# Nanobody mutations against the Sphingomonas UPF0235 protein D3876_05200

The nanobody covers a surface of the Sphingomonas UPF0235 protein D3876_05200 formed by a helix rich in glutamate and arginine, an N-terminal strand and neighbouring segments. All structures and binding outcomes described here are computed, and none is measured.

Target sequence: MAVWRADAKGITVSVRVTPRASRDAVLEPKGGWLPVRLRAPPVEGAANGALVRFLASALDLPRRDVMIRSGEAARLKHVRLEGDPERLAEALERLYRASP

Starting nanobody, numbered sequentially along the chain: QVQLQESGGGLVQPGGSLRLSCAASGRTISRYSMSWFRQAPGKEREFVAVALSSGGSTFYADSVQGRFTVSRDDAKNTVYLQMNSLKPEDTAVYYCAILEMSGNRIYNRYWGQGTQVTVSS

Predicted structure:
């Protein structure tokens, strides 16, 4: 099943966040979710800020183009990425395929 | 210099199927994402589907997920779009595109001439 939905202006990604990890990483999709590991502590503001910064940097997006649409207080989040959906798909796949 | 030529469009009834082809020349497509876009009258050109660079995944706009299948034949330098369960909303000019990436950024995108798909009773 698709981990994310695309439209003309971007994609919305279903993300499962694990805080207090040893490093920030995107892992291969599992069960309809994209696992994301973050060093940040499991405090809502810190984890959310870390998620936005990590994805923006990794996908070469301005921070304003990475938005948490739902699940701000939960580990399961829907994140909106504004941009060319073809480019974003390619970049996301490269990112999780590079993770050991 | 790359050239893209789409074919296979036409008039079809709702619920019908069409298979679009896009033949590339002047460049081998294996290292590039090959995609389909469409543009209905009065609307912006929108993403439909992509076959990422060779060995990569395919993915689709939400509006066509489960009905359309993109595939590529790198040996024939051609990409296909199988369109099933067609709806009047799918009426558009369909364009093939080749994406050149530099790192995570778009370097260039090249477009074909387009092929008309009309879904009507």
């Amino acid at each position: 099943m698709a981990v994310w939905r695309a439209d003309a202006k971007g994609i919305t990604v279903s993300v499962r966040v694990t805080p207090r990890a040893s490093r920030d990483a995107v892992l291969e999709p599992k069960g309809g979710w994209l696992p994301v590991r973050l060093r940040a502590p499991p405090v809502e503001g810190a984890a959310n800020g870390a998620l936005v910064r990590f994805l923006a940097s990794a996908l070469d997006l301005p921070r304003r183009d990475v938005m948490i649409r739902s699940g701000e207080a939960a580990r399961l989040k829907h994140v909106r990425l504004e941009g060319d959906p073809e480019r974003l798909a390619e970049a996301l796949e490269r990112l999780y395929r590079a993770s050991p | 210099q790359v050239q893209l030529q789409e074919s296979g469009g036409g008039l079809v009834q709702p619920g019908g199927s069409l298979r679009l082809s896009c033949a590339a020349s002047g460049r081998t497509i294996s290292r590039y994402s090959m995609s389909w876009f469409r543009q209905a009258p009065g609307k912006e050109r929108e993403f439909v589907a992509v076959a990422l660079s060779s060995g990569g995944s395919t993915f689709y706009a939400d509006s066509v997920q489960g009905r359309f299948t993109v595939s590529r034949d790198d040996a024939k330098n051609t990409v296909y779009l199988q369109m099933n369960s067609l709806k009047p909303e799918d009426t558009a000019v369909y364009y093939c595109a080749i994406l050149e990436m530099s790192g995570n950024r778009i370097y260039n995108r090249y477009w074909g001439q387009g092929t008309q798909v009309t879904v009507s009773s």

In the starting model, binder S35 hydrogen-bonds to target E86, binder S33 and S53 to target E90, and binder S57 to target E93. Binder L52 and F59 supply nonpolar contacts, while R109 in CDR3 forms salt bridges with target D84 and E86. Every mutation is in the binder, and each candidate is built from the running best and compared with it.

## S33->I + V50->Y

With S33->I + V50->Y, predicted binding is far weaker, and no reliable complex emerges. Isoleucine in CDR1 cannot keep serine's hydrogen bond to target E90, and tyrosine in CDR2 may crowd target E86, where valine rests.

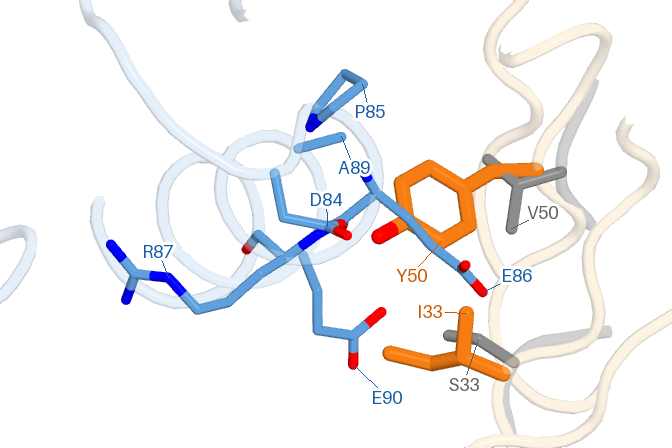
S33->I + V50->Y on the earlier pose near target E86 and E90, with old side chains gray, new ones orange and target residues blue. Only one of the repeated predictions is pictured each time, with dashes for its possible hydrogen bonds; only those that persist from model to model count as bonds in the text.

## S54->A + F59->G

S54->A + F59->G is superior by the score and becomes the running best. In CDR2, position 54 gains a faint contact with target R97, while position 59 gives up packing against target W4, P85 and A89 and only grazes W4. Binder L52 now meets W4, and the binder S53 backbone bonds to target E90, so removing the ring may let the loop settle differently.

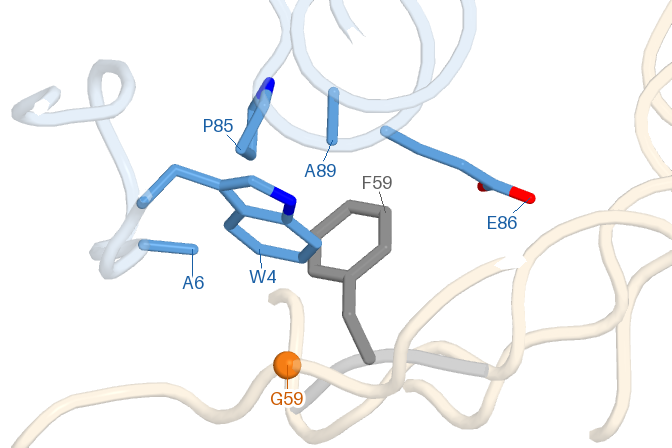
F59->G beside target W4, P85 and A89.

## G55->A + T58->D

The predicted effect of G55->A + T58->D is negative. In CDR2, position 55 loses its light contact with target R97, and position 58 with target W4. The newly gained contacts of binder L52 and S53 also disappear, suggesting a less suitable loop shape despite some added packing elsewhere.

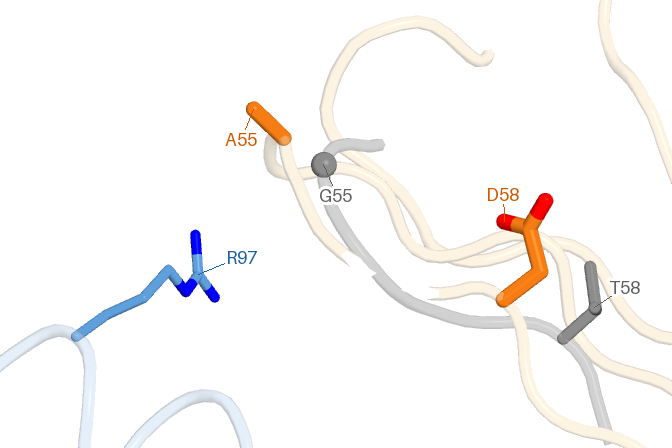
G55->A + T58->D with target R97.

## S102->D + N108->R

S102->D + N108->R leaves predicted binding about the same and is not kept. Neither CDR3 position engages the target consistently before or after, which probably explains why the added charges matter little.

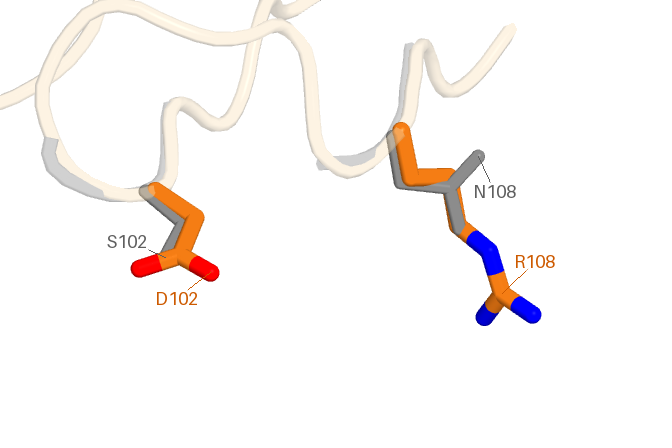
S102->D + N108->R, with no target residue close enough to draw.

## S33->A + G59->R

The modelled interaction gets much weaker with S33->A + G59->R, and the binder's placement becomes uncertain. Alanine removes the hydroxyl that bonds to target E90, while arginine brings bulk and charge near target W4. Either could be responsible.

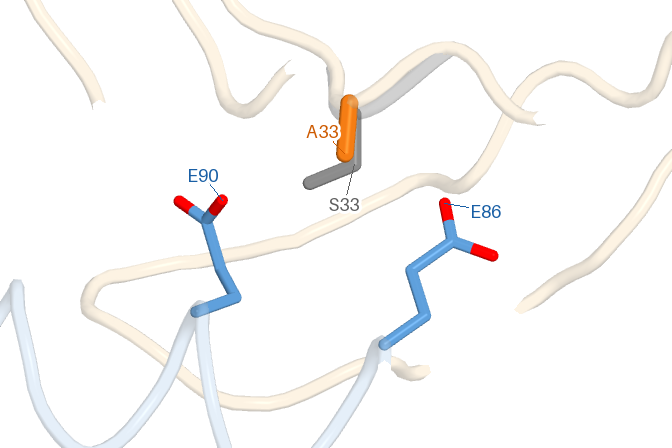
S33->A on the earlier pose, with target E86 and E90.

## M34->S + S102->D

M34->S + S102->D is roughly level by the score, so the running best stands. Position 34 in CDR1 only brushes target E86 with either side chain, and position 102 still has no lasting partner. Framework contacts with target R5 and P85 lapse at little apparent cost.

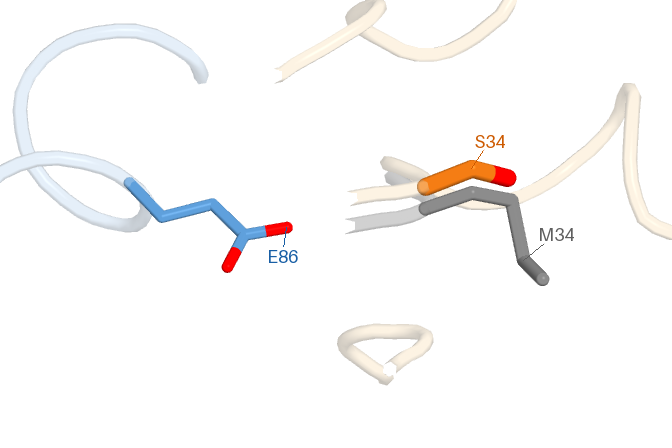
M34->S near target E86.

## S33->T + Y107->I

Predicted binding is stronger with S33->T + Y107->I, and both are carried forward. Threonine retains a hydroxyl and the bond to target E90. Packing against target E86 passes from position 33 to framework F37, while CDR3 position 107 has no persistent contact in either form. The contacts do not reveal which mutation helps.

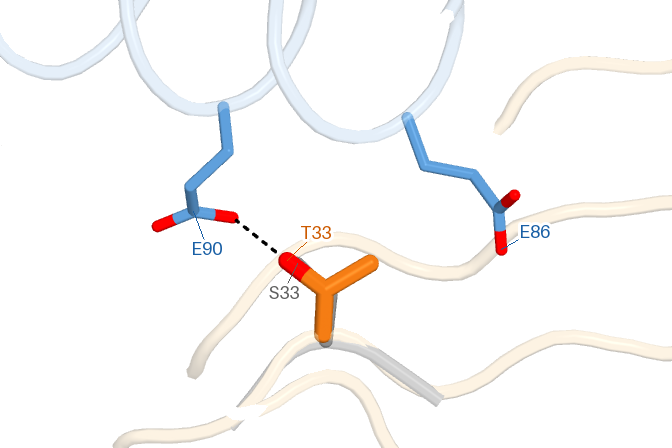
S33->T with target E86 and E90.

## S57->G + G59->E

S57->G + G59->E has a strongly negative predicted effect, leaving no dependable pose. Glycine removes a CDR2 side chain that lies against target A2 and W4 and bonds to target E93. Glutamate may also be poorly suited to the aromatic surface of W4.

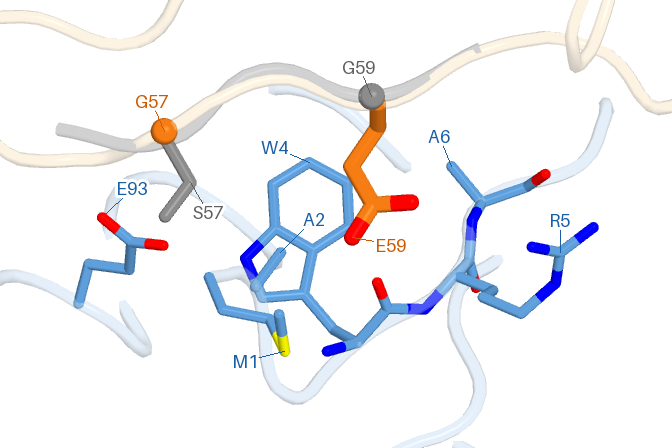
S57->G + G59->E on the earlier pose, with target A2, W4 and E93.

## S35->R + L99->F

S35->R + L99->F is far inferior by the score, with no reliable binding geometry. Both original residues meet target E86, serine through a hydrogen bond and CDR3 leucine through packing. Arginine offers a complementary charge, but two larger side chains probably exceed the available room.

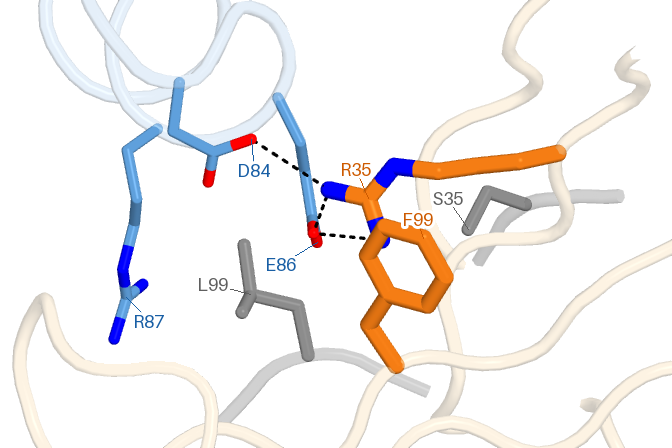
S35->R + L99->F with target D84, E86 and R87.

## L52->K + S53->N

With L52->K + S53->N, the modelled interaction gets far weaker and the pose is unresolved. Leucine sits against target W4, A89, E90 and E93, where a long, charged lysine may be hard to bury despite the nearby acids. Asparagine may disturb serine's short-range hydrogen bonds to target E90 and R97.

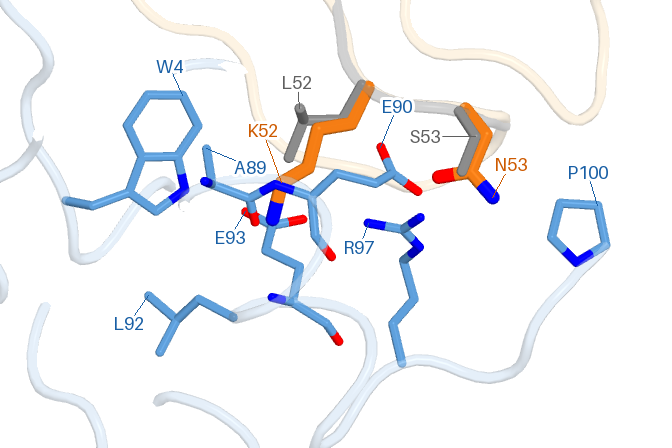
L52->K + S53->N on the earlier pose, with target W4, E90, E93 and R97.

## S35->E + S53->Y

Predicted binding is much weaker for S35->E + S53->Y, which yields no trustworthy complex. Glutamate replaces a hydrogen-bond donor to target E86 with a like charge. Tyrosine is probably too large to reproduce serine's bonds to target E90 and R97.

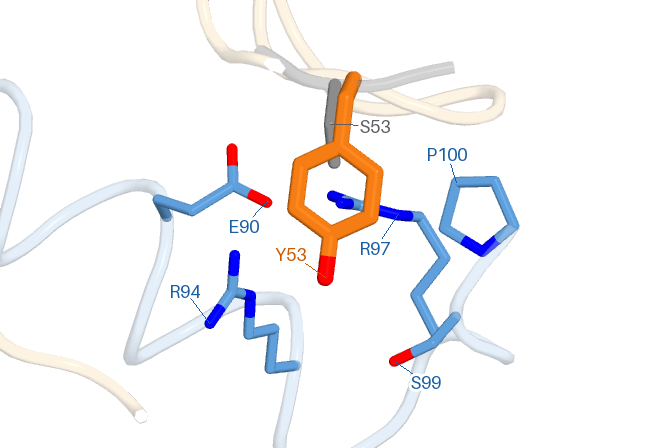
S53->Y on the earlier pose, with target E90, R94 and R97.

## S35->R + S57->T

The predicted effect of S35->R + S57->T is strongly negative, and the binder cannot be placed reliably. Arginine beside target E86 is again suspect, although threonine's extra methyl could also disturb the fit against target A2, W4 and E93.

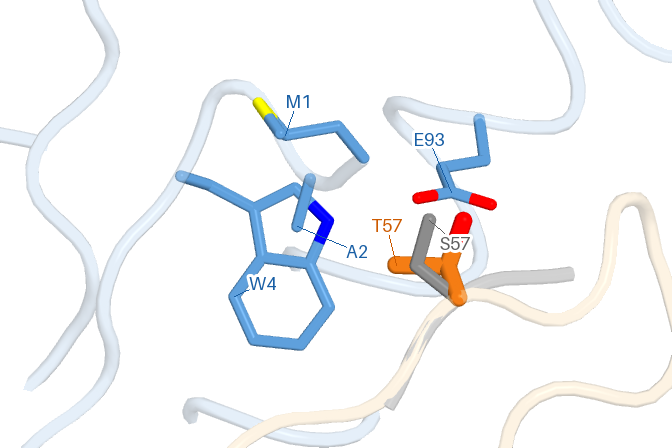
S57->T on the earlier pose, with target A2, W4 and E93.

## T33->S + A54->S

T33->S + A54->S is inferior by the score. Position 33 drops from a hydrogen bond to a marginal contact with target E90, and position 54 still skims target R97 but leaves target P100. Binder S53 loses its bond to R97, and binder S57 its packing against target W4, suggesting a looser fit across both loops.

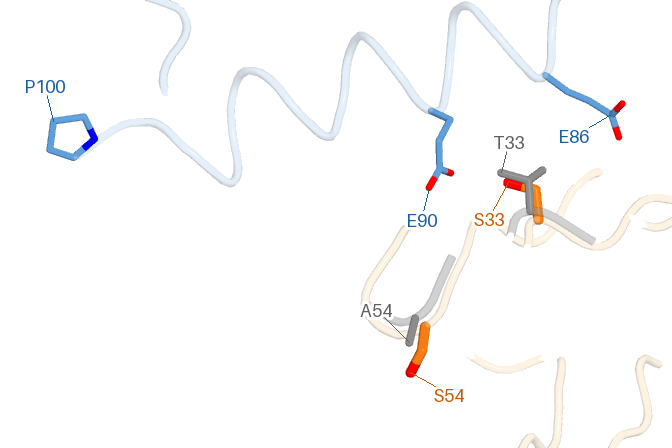
T33->S + A54->S with target E86, E90 and P100.

## T33->S + L52->G

The modelled interaction gets stronger with T33->S + L52->G, which becomes the running best. Glycine gives up leucine's broad packing, only grazing target W4 and E93, and the pose shifts. Binder S33 now bonds to target E90 and E93, the binder R31 backbone reaches target R97, and framework F47 meets target D7 and A8. In exchange, binder S35 loses its bond to target E86.

Because T33->S also appears in the preceding, inferior candidate, the room freed at position 52 plausibly enables this arrangement.

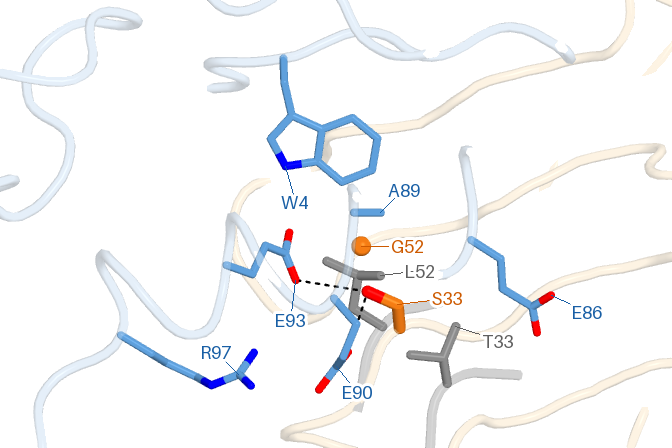
T33->S + L52->G with target W4, E90, E93 and R97.

## G56->D + I106->L

G56->D + I106->L makes predicted binding far weaker, with no well-defined pose. Glycine lightly touches target A2, and aspartate could restrict the CDR2 turn or repel target E93. Leucine's different branching may upset CDR3 packing against target R87.

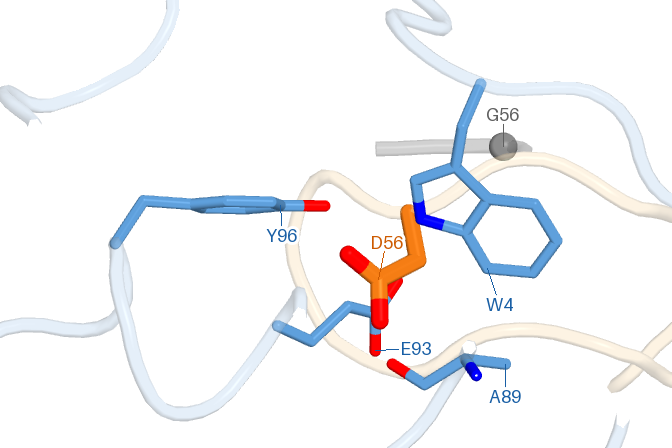
G56->D on the earlier pose, with target W4, E93 and Y96.

## S53->P + N104->L

By the score, S53->P + N104->L is far inferior. Proline rests against target R97 but loses serine's hydrogen bonds to it and to target E93. In CDR3, leucine adds packing against target A91 but cannot bond to the target A58 backbone as asparagine does. Backbone bonds from binder R31 and G55 also vanish, so nonpolar contact appears a poor substitute for this polar network.

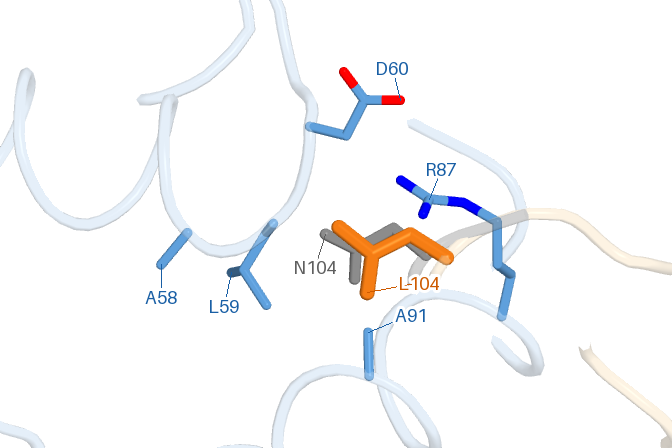
N104->L with target A58, L59, D60, R87 and A91.

## L99->I + M101->V

The predicted effect of L99->I + M101->V is about neutral, and the pair is not retained. Isoleucine keeps contact with target E86 and adds E90, while valine keeps target E90 and A91 but loses R87. Binder R109 also loses its salt bridge to target D84. The gains and losses may offset one another.

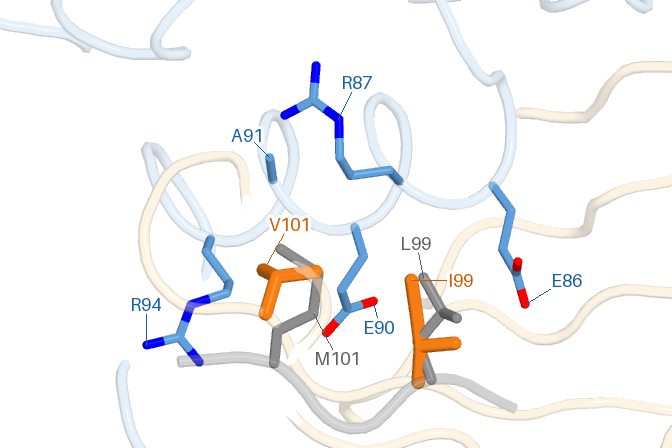
L99->I + M101->V with target E86, R87, E90 and A91.

## S35->A + G56->L

With S35->A + G56->L, the modelled interaction gets much weaker and no credible pose remains. Alanine removes a hydroxyl beside target E86, while leucine adds bulk to a turn near target A2 that may depend on glycine's flexibility.

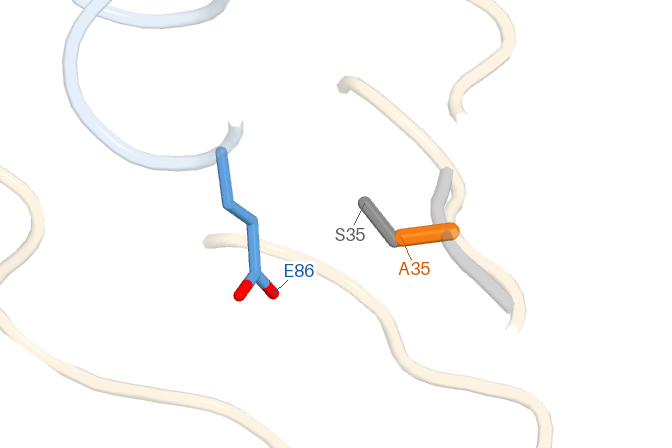
S35->A on the earlier pose, with target E86.

## Y32->W + R109->Y

Predicted binding is far weaker with Y32->W + R109->Y, and the complex is poorly defined. Position 32 in CDR1 has only a glancing contact with target E90 beforehand. Losing arginine's salt bridges to target D84 and E86 seems the likelier cause, though the mutations are not separated.

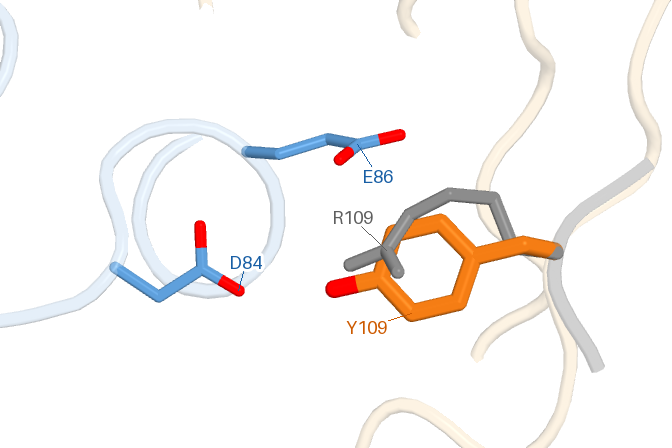
R109->Y on the earlier pose, with target D84 and E86.

## Final design and target preferences

The best design overall is the T33->S + L52->G candidate, whose predicted binding is far stronger than the starting design's, with a confidently modelled interface. Its net changes are L52->G + S54->A + F59->G + Y107->I, since position 33 returns to serine.

Final sequence: QVQLQESGGGLVQPGGSLRLSCAASGRTISRYSMSWFRQAPGKEREFVAVAGSAGGSTGYADSVQGRFTVSRDDAKNTVYLQMNSLKPEDTAVYYCAILEMSGNRIINRYWGQGTQVTVSS

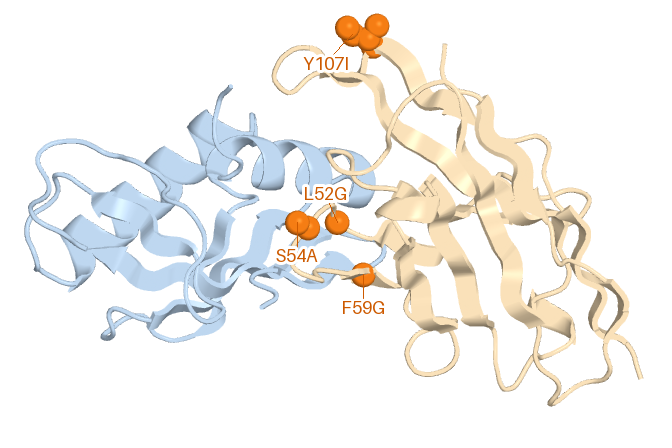
The final complex, with the target pale blue, the binder pale orange and side chains that differ from the start as orange spheres.

The predictions favor small hydroxyl side chains facing the target's charged helix: serine or threonine at binder 33, and serine at 35 and 53, opposite target E86, E90, E93 and R97. They also favor a compact CDR2, with glycine at 52, 55, 56 and 59, alanine at 54 and serine at 57. This probably helps the backbones of binder G55, T58 and Y60 pair with target A2 and A6.

In CDR3, the favored pattern is aliphatic side chains at 99, 101 and 106 against the helix, asparagine at 104 for the target A58 backbone, and arginine at 109 for target D84 and E86. Binder positions 34, 102 and 108 appear tolerant. Because the mutations come in pairs, these assignments are inferences, but the predictions argue against bulk or charge at binder 35, 56 and 59, lysine at 52, and removing the polar groups at 33, 53, 57, 104 and 109.